Side-chain replacements in a minibinder against a CinA C-terminal domain-containing protein

The target was a CinA C-terminal domain-containing protein from Actinomycetes.

Target sequence: MADLAHGRLVDAGRTVAVAESLTGGLVSVVLTAAPGTNATFRGGLVVYATDLKHTAAGVPQADIERHGPVHPVVAERLAAGVRERLSADYGIGVTGVAGPGEQARHPVGEVFVSIGSEAGTSVTRHQFEGSRDDIRLAAAIAALSDLVRALDTSPTTST

Starting binder sequence: GPYIDFDTMEPYKLSLQEAKAFAEITAKMYGLNEVKPISLKGMQIGYSKDEKKYRVYIEYSNGTEIYLSLTPKAFKKFIEAVKKLVKEKNQ

Here is the predicted structure of the unmutated complex.
């Protein structure tokens, strides 16, 4: 998965940045597993505390107050914000509930994964099963999978 | 569910055939039908003046939900692909 994401980014001449919460840096770790990722990975933000989603990743405070930190709009804003702030072609935003407890009426395993690009954003809602570690790993895999699919459906630069 | 407040947006209407084509193209883009066939369960599209973007919500028969936020340029291209697919199915 990591080699495939890196290869697709290289082939497209594109870069990626990540804003992640519940995954604690795991998306960034997986994205950088392949050699030569200094050409494709711009960087990552671990915005674990709710306020850091605003101050570090640029999620509007009003969106956080209205919807809470686990919401498709917040995931979208994370992807768009990190893309802008880290000057990447693609942004990944991940927020959700790893457990063991629920968060603000969101069940354990509910995760929103967002991919942002110049075309806009997408958000996919997941309901993962298992332990906290299972949920965090599944979220990171889904983020990479969604990135690869976004790259596969993008028009290639013709020149 | 509908986490996006479409009541604040200008609705964009598709025919049923166009909505199914939109959902089909989106499903292929996100690999949603790789395991089992899926069909459109619900769709809403609106234009957000504040964001200057189109918002799309799609629910599929397997419960998967997709939320898109597209620039007008990207949305126009998507609609062109939708209309092309509808024409191909009608020939």
């Amino acid at each position: 998965m990591a080699d495939l994401a890196h290869g697709r980014l290289v082939d497209a001449g594109r870069t990626v940045a990540v804003a992640e919460s519940l995954t604690g840096g795991l998306v960034s770790v997986v994205l950088t597993a392949a050699p030569g990722t200094n050409a494709t990975f711009r960087g990552g933000l671990v915005v674990y505390a709710t306020d850091l989603k605003h101050t570090a990743a640029g999620v509007p405070q009003a969106d956080i107050e209205r919807h809470g930190p686990v919401h498709p709009v917040v995931a979208e804003r994370l992807a768009a914000g990190v893309r802008e702030r880290l000057s990447a072609d693609y942004g990944i935003g991940v927020t959700g509930v790893a457990g063991p407890g629920e968060q603000a009426r969101h069940p354990v395993g509910e995760v929103f994964v967002s991919i942002g690009s110049e075309a806009g954003t997408s958000v996919t809602r997941h309901q993962f099963e298992g332990s906290r570690d299972d949920i965090r790993l599944a979220a990171a895999i889904a983020a990479l999978s969604d990135l690869v699919r976004a790259l596969d459906t993008s028009p290639t630069t013709s020149t | 569910g509908p986490y996006i407040d479409f009541d604040t947006m200008e609705p964009y209407k598709l025919s049923l055939q166009e909505a199914k084509a939109f959902a089909e193209i989106t499903a292929k883009m996100y690999g949603l039908n790789e395991v089992k066939p899926i069909s459109l369960k619900g769709m809403q599209i609106g234009y957000s003046k504040d964001e200057k973007k189109y918002r799309v919500y799609i629910e599929y028969s397997n419960g998967t939900e997709i939320y898109l936020s597209l620039t007008p340029k990207a949305f126009k291209k998507f609609i062109e692909a939708v209309k092309k697919l509808v024409k191909e199915k009608n020939q």

All structures and binding effects described here were predicted by computation, and none was measured in an experiment.

1. The first round made the replacements Y3→N/L68→S in the starting binder, the initial template. Y3, in a loop, rested against target H71 and P72, and L68, in strand 3, against target S122. Predicted affinity was about the same, and the template was kept. N3 retained only the H71 contact, while S68 grazed target T121 and S122, suggesting that the lost packing had contributed little.

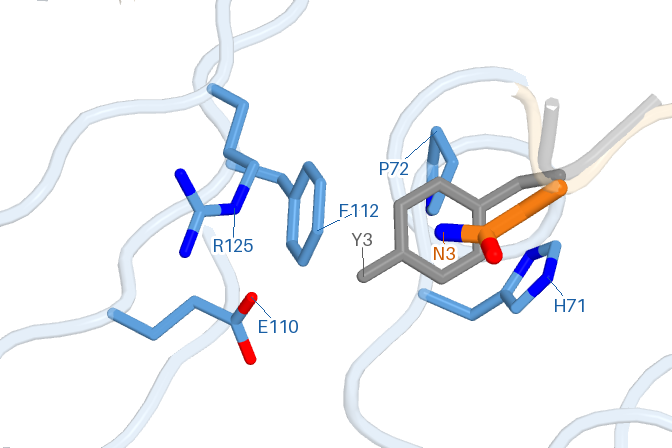
Y3→N near target H71, P72 and F112, with the old side chain gray, the new one orange and target residues blue. The close-ups each come from a single predicted structure, whose polar contacts are dashed; only those that persist from model to model count as bonds in the text.

2. Y3→L put an aliphatic side chain in place of the loop tyrosine lying on target H71 and P72. The predicted gain was large, and this variant became the template. L3 kept those contacts, reached target F112 and formed a backbone hydrogen bond to target H71. The branched leucine probably fitted among these rings better than either the longer tyrosine or the polar asparagine.

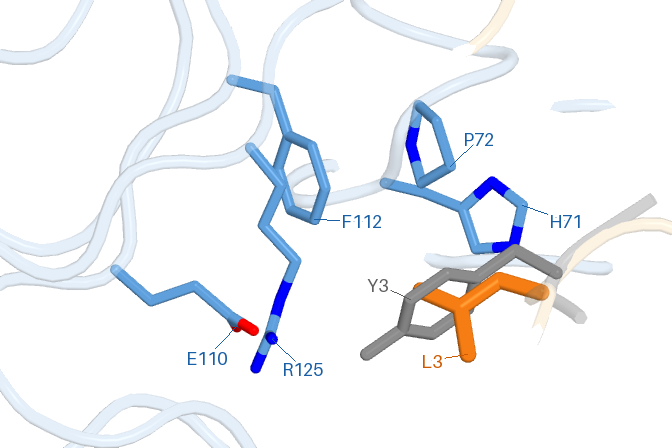
Y3→L beside target H71, P72 and F112.

3. Y67→M/L68→M changed neighbors in strand 3. Y67 packed against target P72 and V123 and shared a backbone hydrogen bond with V123, while L68 touched target S122. The modelled interaction became much weaker, and the pair was dropped. The methionines preserved these contacts, but binder L3 lost its hydrogen bond to target H71. The rigid tyrosine may have supported that nearby patch, although neither replacement was tested alone.

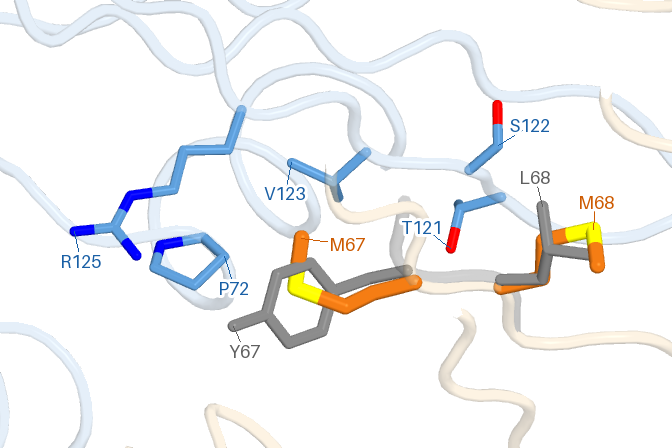
Y67→M/L68→M with target P72, S122 and V123.

4. E34→K reversed the charge of a binder loop residue that formed a salt bridge with target R149. The calculation showed no real preference, so E34 stayed. K34 found no lasting partner, while binder Y30 gained a backbone hydrogen bond to R149. Either the bridge was worth little, as is common for exposed ion pairs, or the new bond compensated.

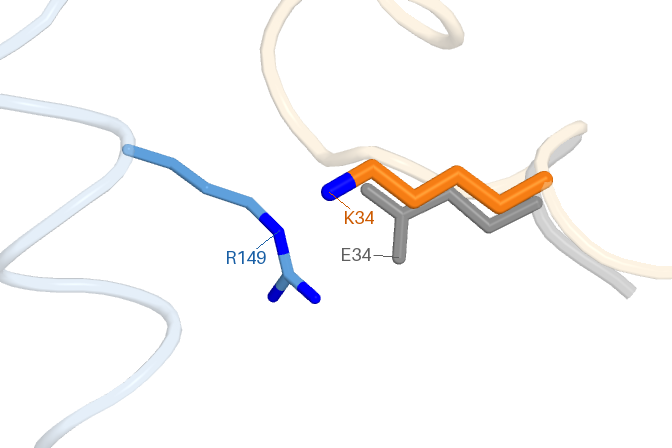
E34→K near target R149.

5. E65→D shortened a strand 3 residue that met target R125 through packing, a salt bridge and a hydrogen bond between backbones. Predicted affinity hardly moved, and the template stood. D65 lost the salt bridge but kept the rest, which suggested that the ion pair was dispensable.

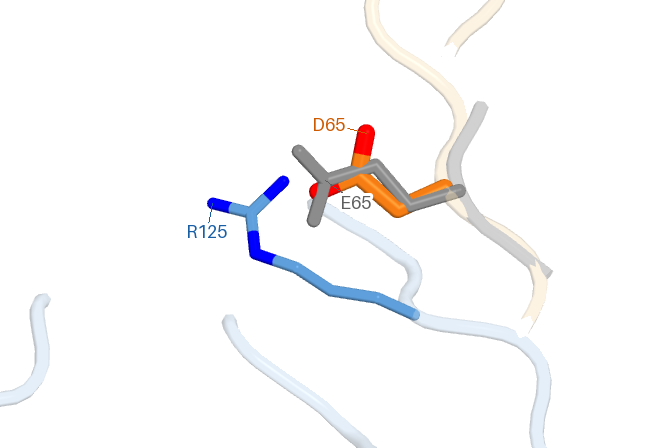
E65→D beside target R125.

6. R55→K exchanged one basic residue for another in strand 2, where the arginine formed a salt bridge with target E76 and lay near the positive target R77. The calculation favored the replacement, and it entered the template. K55 had the same partners, so the contacts did not explain the gain. Possibly its smaller charged group was easier to accommodate beside R77.

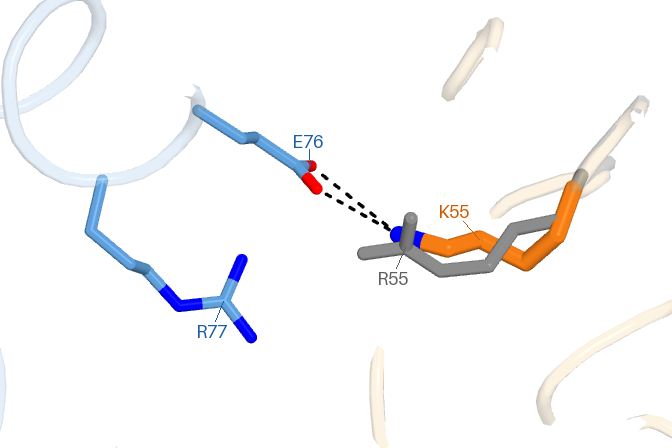
R55→K with target E76 and R77.

7. F22→L/Y30→H altered helix 1. F22 had no persistent target contact, whereas Y30 hydrogen-bonded to target S122 and leaned on both S122 and D146. Predicted affinity was higher, and both replacements were carried forward. L22 also stayed off the target, H30 only brushed target S122, T124 and R149, and binder T71 stopped packing against target A119. These sparser contacts gave no clear reason for the gain, and neither replacement could be credited alone.

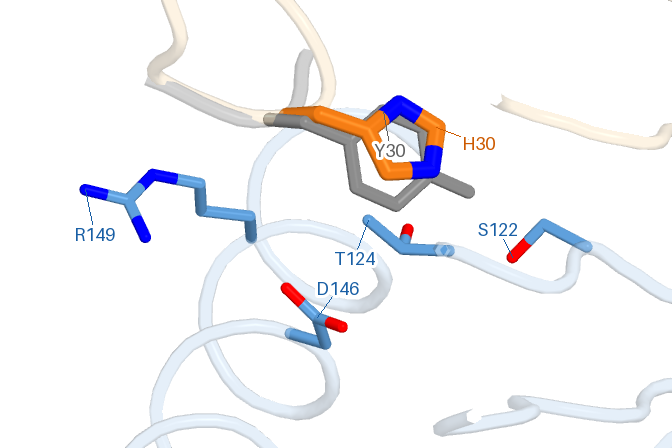
Y30→H among target S122, T124, D146 and R149.

8. G31→V/L70→R enlarged two binder residues on the fringe of the interface. G31, in a loop, skimmed target R149, and L70, in strand 3, skimmed target A119, G120 and T121. A predicted loss followed, leaving the template unchanged. V31 packed against R149, and R70 hydrogen-bonded to the backbone of T121. Restricting a glycine loop or putting a charge in place of leucine might have cost more than these contacts returned.

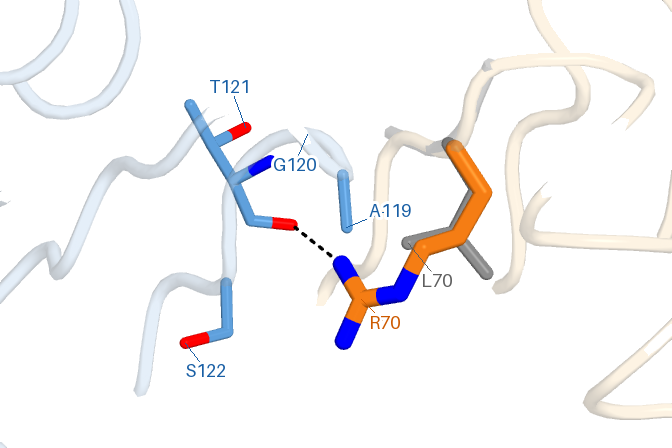
L70→R near target A119, G120 and T121.

9. T71→A trimmed a binder loop residue whose backbone hydrogen-bonded to that of target A119. The modelled interaction got weaker, and T71 was retained. A71 made no steady contact, and binder A74 also lost its packing against A119, although binder Y67 regained contact with target V123. Threonine probably helped shape the loop, which would explain how a side-chain change could undo a backbone bond.

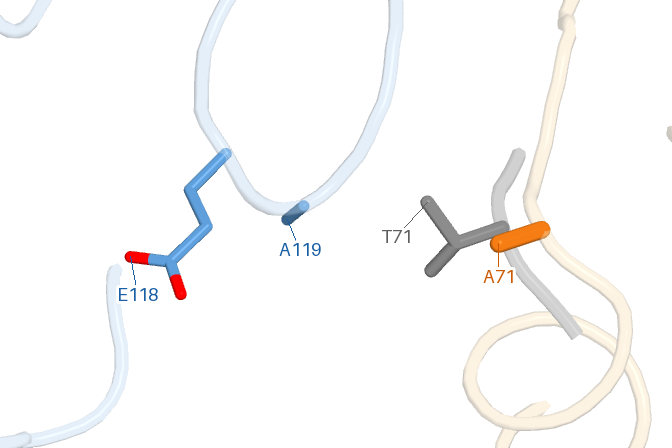
T71→A beside target E118 and A119.

10. H30→N/T71→R replaced the helix 1 histidine, in light contact with target S122, T124 and R149, and the loop threonine bonded to target A119. The pair was disfavored by the calculation and set aside. N30 made the same glancing contacts. R71 kept the backbone bond and added a hydrogen bond to the backbone of target E118, but approached target R83. Repulsion between the arginines was a plausible cause, though N30 could have contributed.

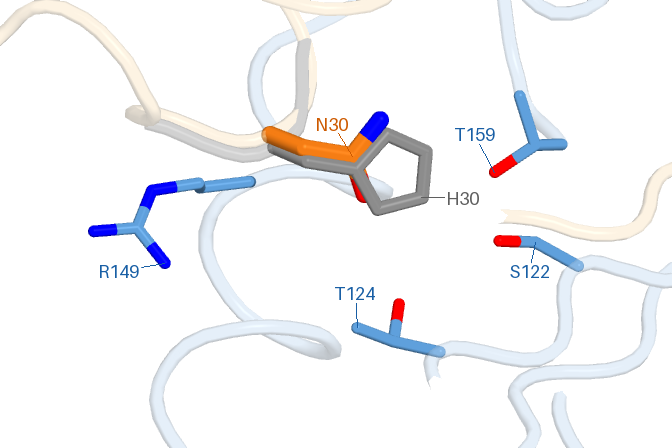
H30→N with target S122, T124 and R149.

11. L68→K placed a charge in strand 3, where leucine lay against target S122. There was no appreciable predicted gain or loss, so the template stayed. K68 and binder H30 each formed a hydrogen bond to S122, while binder E65 lost its salt bridge with target R125. These changes may have offset one another or simply mattered little.

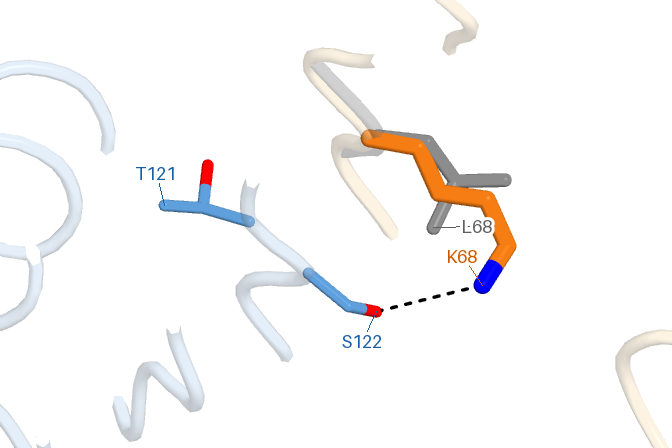
L68→K near target T121 and S122.

12. E51→D shortened an acidic binder loop residue that paired with target R77 while lying close to the negative target E76. The modelled interaction was essentially unchanged, and E51 remained. D51 experienced the same attraction and repulsion, and binder H30 gained a hydrogen bond to target S122. Side-chain length seemed unimportant here.

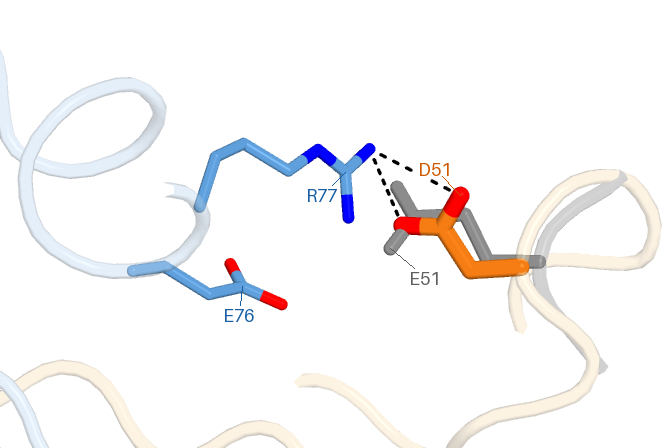
E51→D beside target E76 and R77.

13. Q17→E added a negative charge at a helix 1 position with no regular target contact. Predicted affinity stayed level, and the replacement was not adopted. E17 likewise remained off the interface, the likely reason for its neutrality.

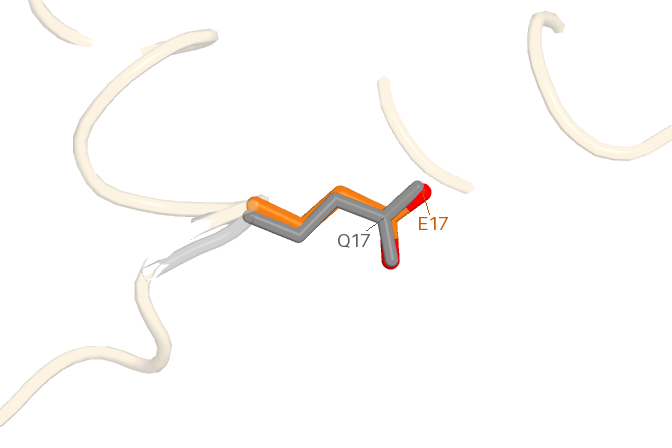
Q17→E, with no target residue close enough to be drawn.

14. L68→H introduced a polar ring at the strand 3 position resting on target S122. The calculation rated it about equal to the template, which was kept. H68 hydrogen-bonded to S122, and binder H30 to target S122, T124 and D146. Meanwhile binder M29 left target T153, and binder E65 lost its salt bridge with target R125. Surface hydrogen bonds compete with water, so the new ones may have done no more than cover those losses.

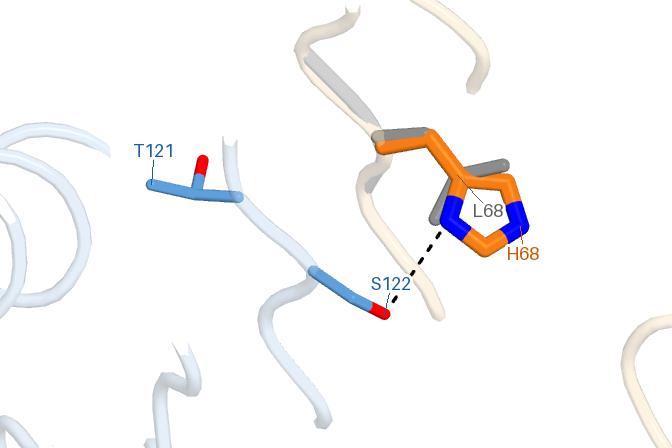
L68→H with target T121 and S122.

15. Y67→H/T71→M changed the strand 3 tyrosine, which lay on target P72 and paired with the backbone of target V123, and the loop threonine paired with target A119. Predicted affinity was far lower, and neither replacement was kept. H67 preserved the tyrosine's contacts, M71 kept its backbone bond and added packing against A119, and binder I4 reached target V73. The contacts left the loss unexplained, though a smaller, more polar ring might have covered P72 less well.

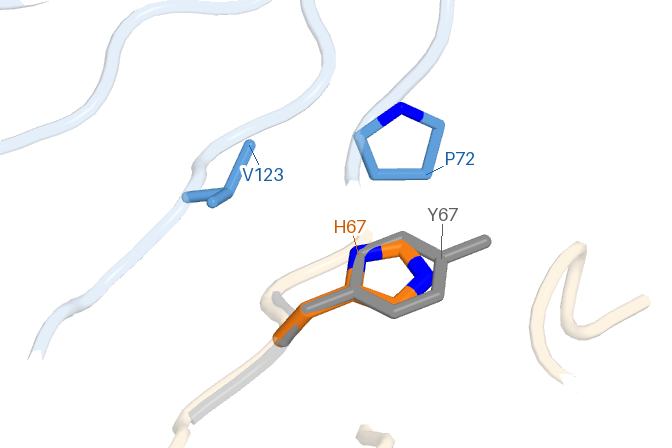
Y67→H beside target P72 and V123.

16. L3→Y/E34→S altered two binder loops. L3 nestled against target H71, P72 and F112 with a backbone hydrogen bond to H71, and E34 formed a salt bridge with target R149. The modelled interaction weakened, and the template stood. Y3 merely grazed H71 and S34 had no stable partner, although binder Y67 regained packing against target V123. Losing leucine was the likelier cause, given round 2 and the tolerated loss of the bridge in round 4.

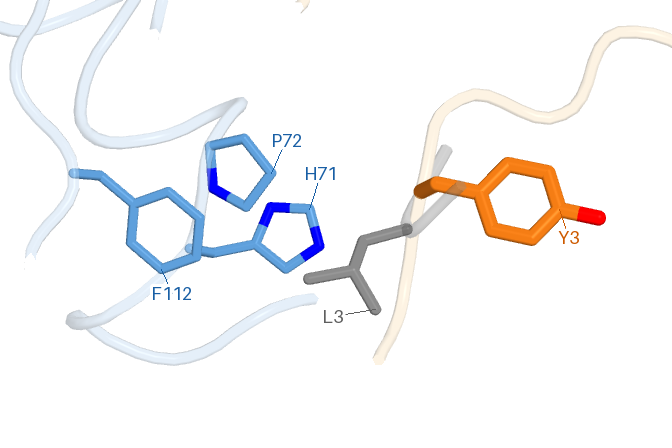
L3→Y near target H71, P72 and F112.

17. M29→E/Y67→A replaced the helix 1 methionine touching target T153 and the strand 3 tyrosine that covered target P72 and bonded to the backbone of target V123. The predicted loss was large, and the variant was discarded. E29 still touched T153. A67 kept the backbone bond but no longer reached P72, and binder L3 lost both its packing and its hydrogen bond with target H71. Removing the ring probably loosened this whole patch, though an effect of E29 could not be excluded.

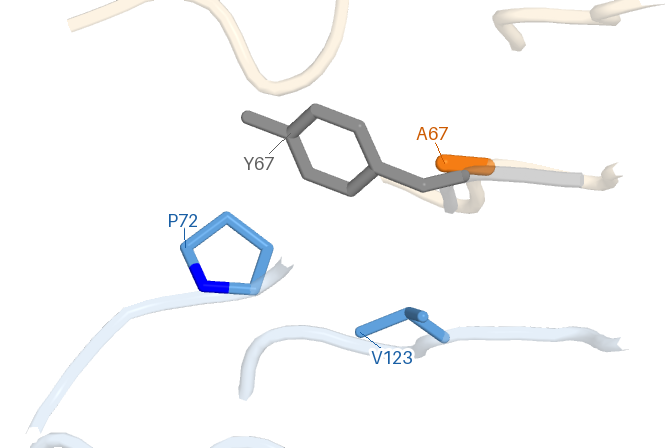
Y67→A with target P72 and V123.

18. M29→L put a branched side chain at the helix 1 position lying against target T153. Predicted affinity was much the same, and M29 stayed. L29 made the same contact, suggesting that either nonpolar residue could serve.

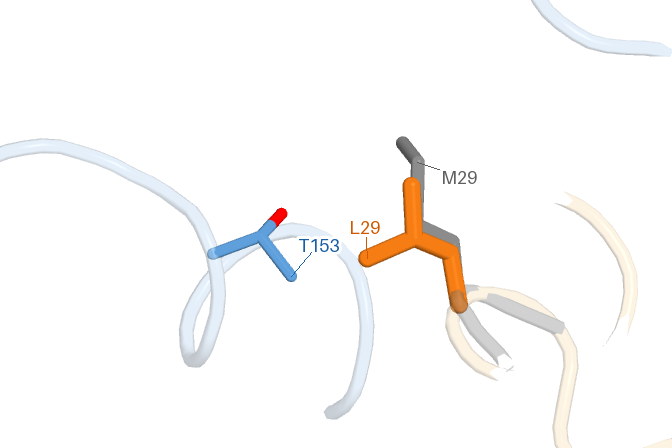
M29→L beside target T153.

The best design was the template from round 7, carrying Y3→L/F22→L/Y30→H/R55→K. Its predicted affinity was far higher than that of the starting binder, and its interface was modelled with confidence.

Final binder sequence: GPLIDFDTMEPYKLSLQEAKALAEITAKMHGLNEVKPISLKGMQIGYSKDEKKYKVYIEYSNGTEIYLSLTPKAFKKFIEAVKKLVKEKNQ

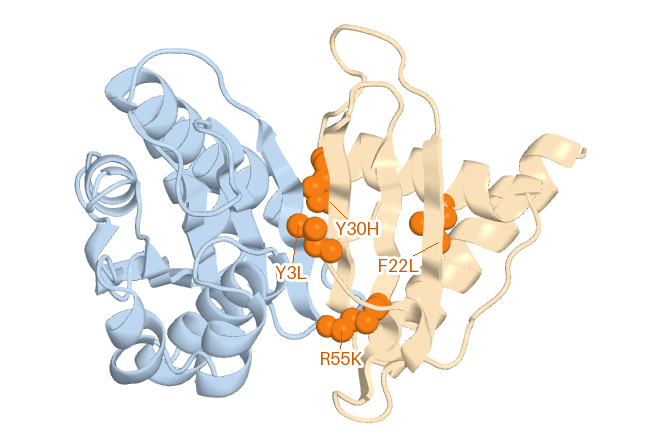
The whole final complex, with the target pale blue, the binder pale orange and side chains that differ from the start as orange spheres.

Overall, the predictions favored a binder that laid strand 3 and its following loop along the target, pairing the backbones of binder E65, Y67, S69 and T71 with target R125, V123, T121 and A119, respectively. Beside this pairing, the target patch of H71, P72 and F112 was best served by leucine at binder position 3, with tyrosine at 67 also covering P72. Every variant lacking that tyrosine suffered a large predicted loss, although each carried a second replacement. Elsewhere in the binder, the calculation preferred threonine at 71, lysine over arginine at 55 opposite target E76, and L22 with H30 as a pair.

Binder positions 17, 34, 51, 65 and 68 tolerated the single replacements tried, as position 29 did leucine, and the salt bridges from 34 and 65 each appeared expendable. The predictions argued against tyrosine at 3, smaller or nonaromatic side chains at 67, alanine at 71, V31 combined with R70 and, less certainly, a positive charge near target R83. They rewarded a close nonpolar fit around target P72 more consistently than extra polar contacts.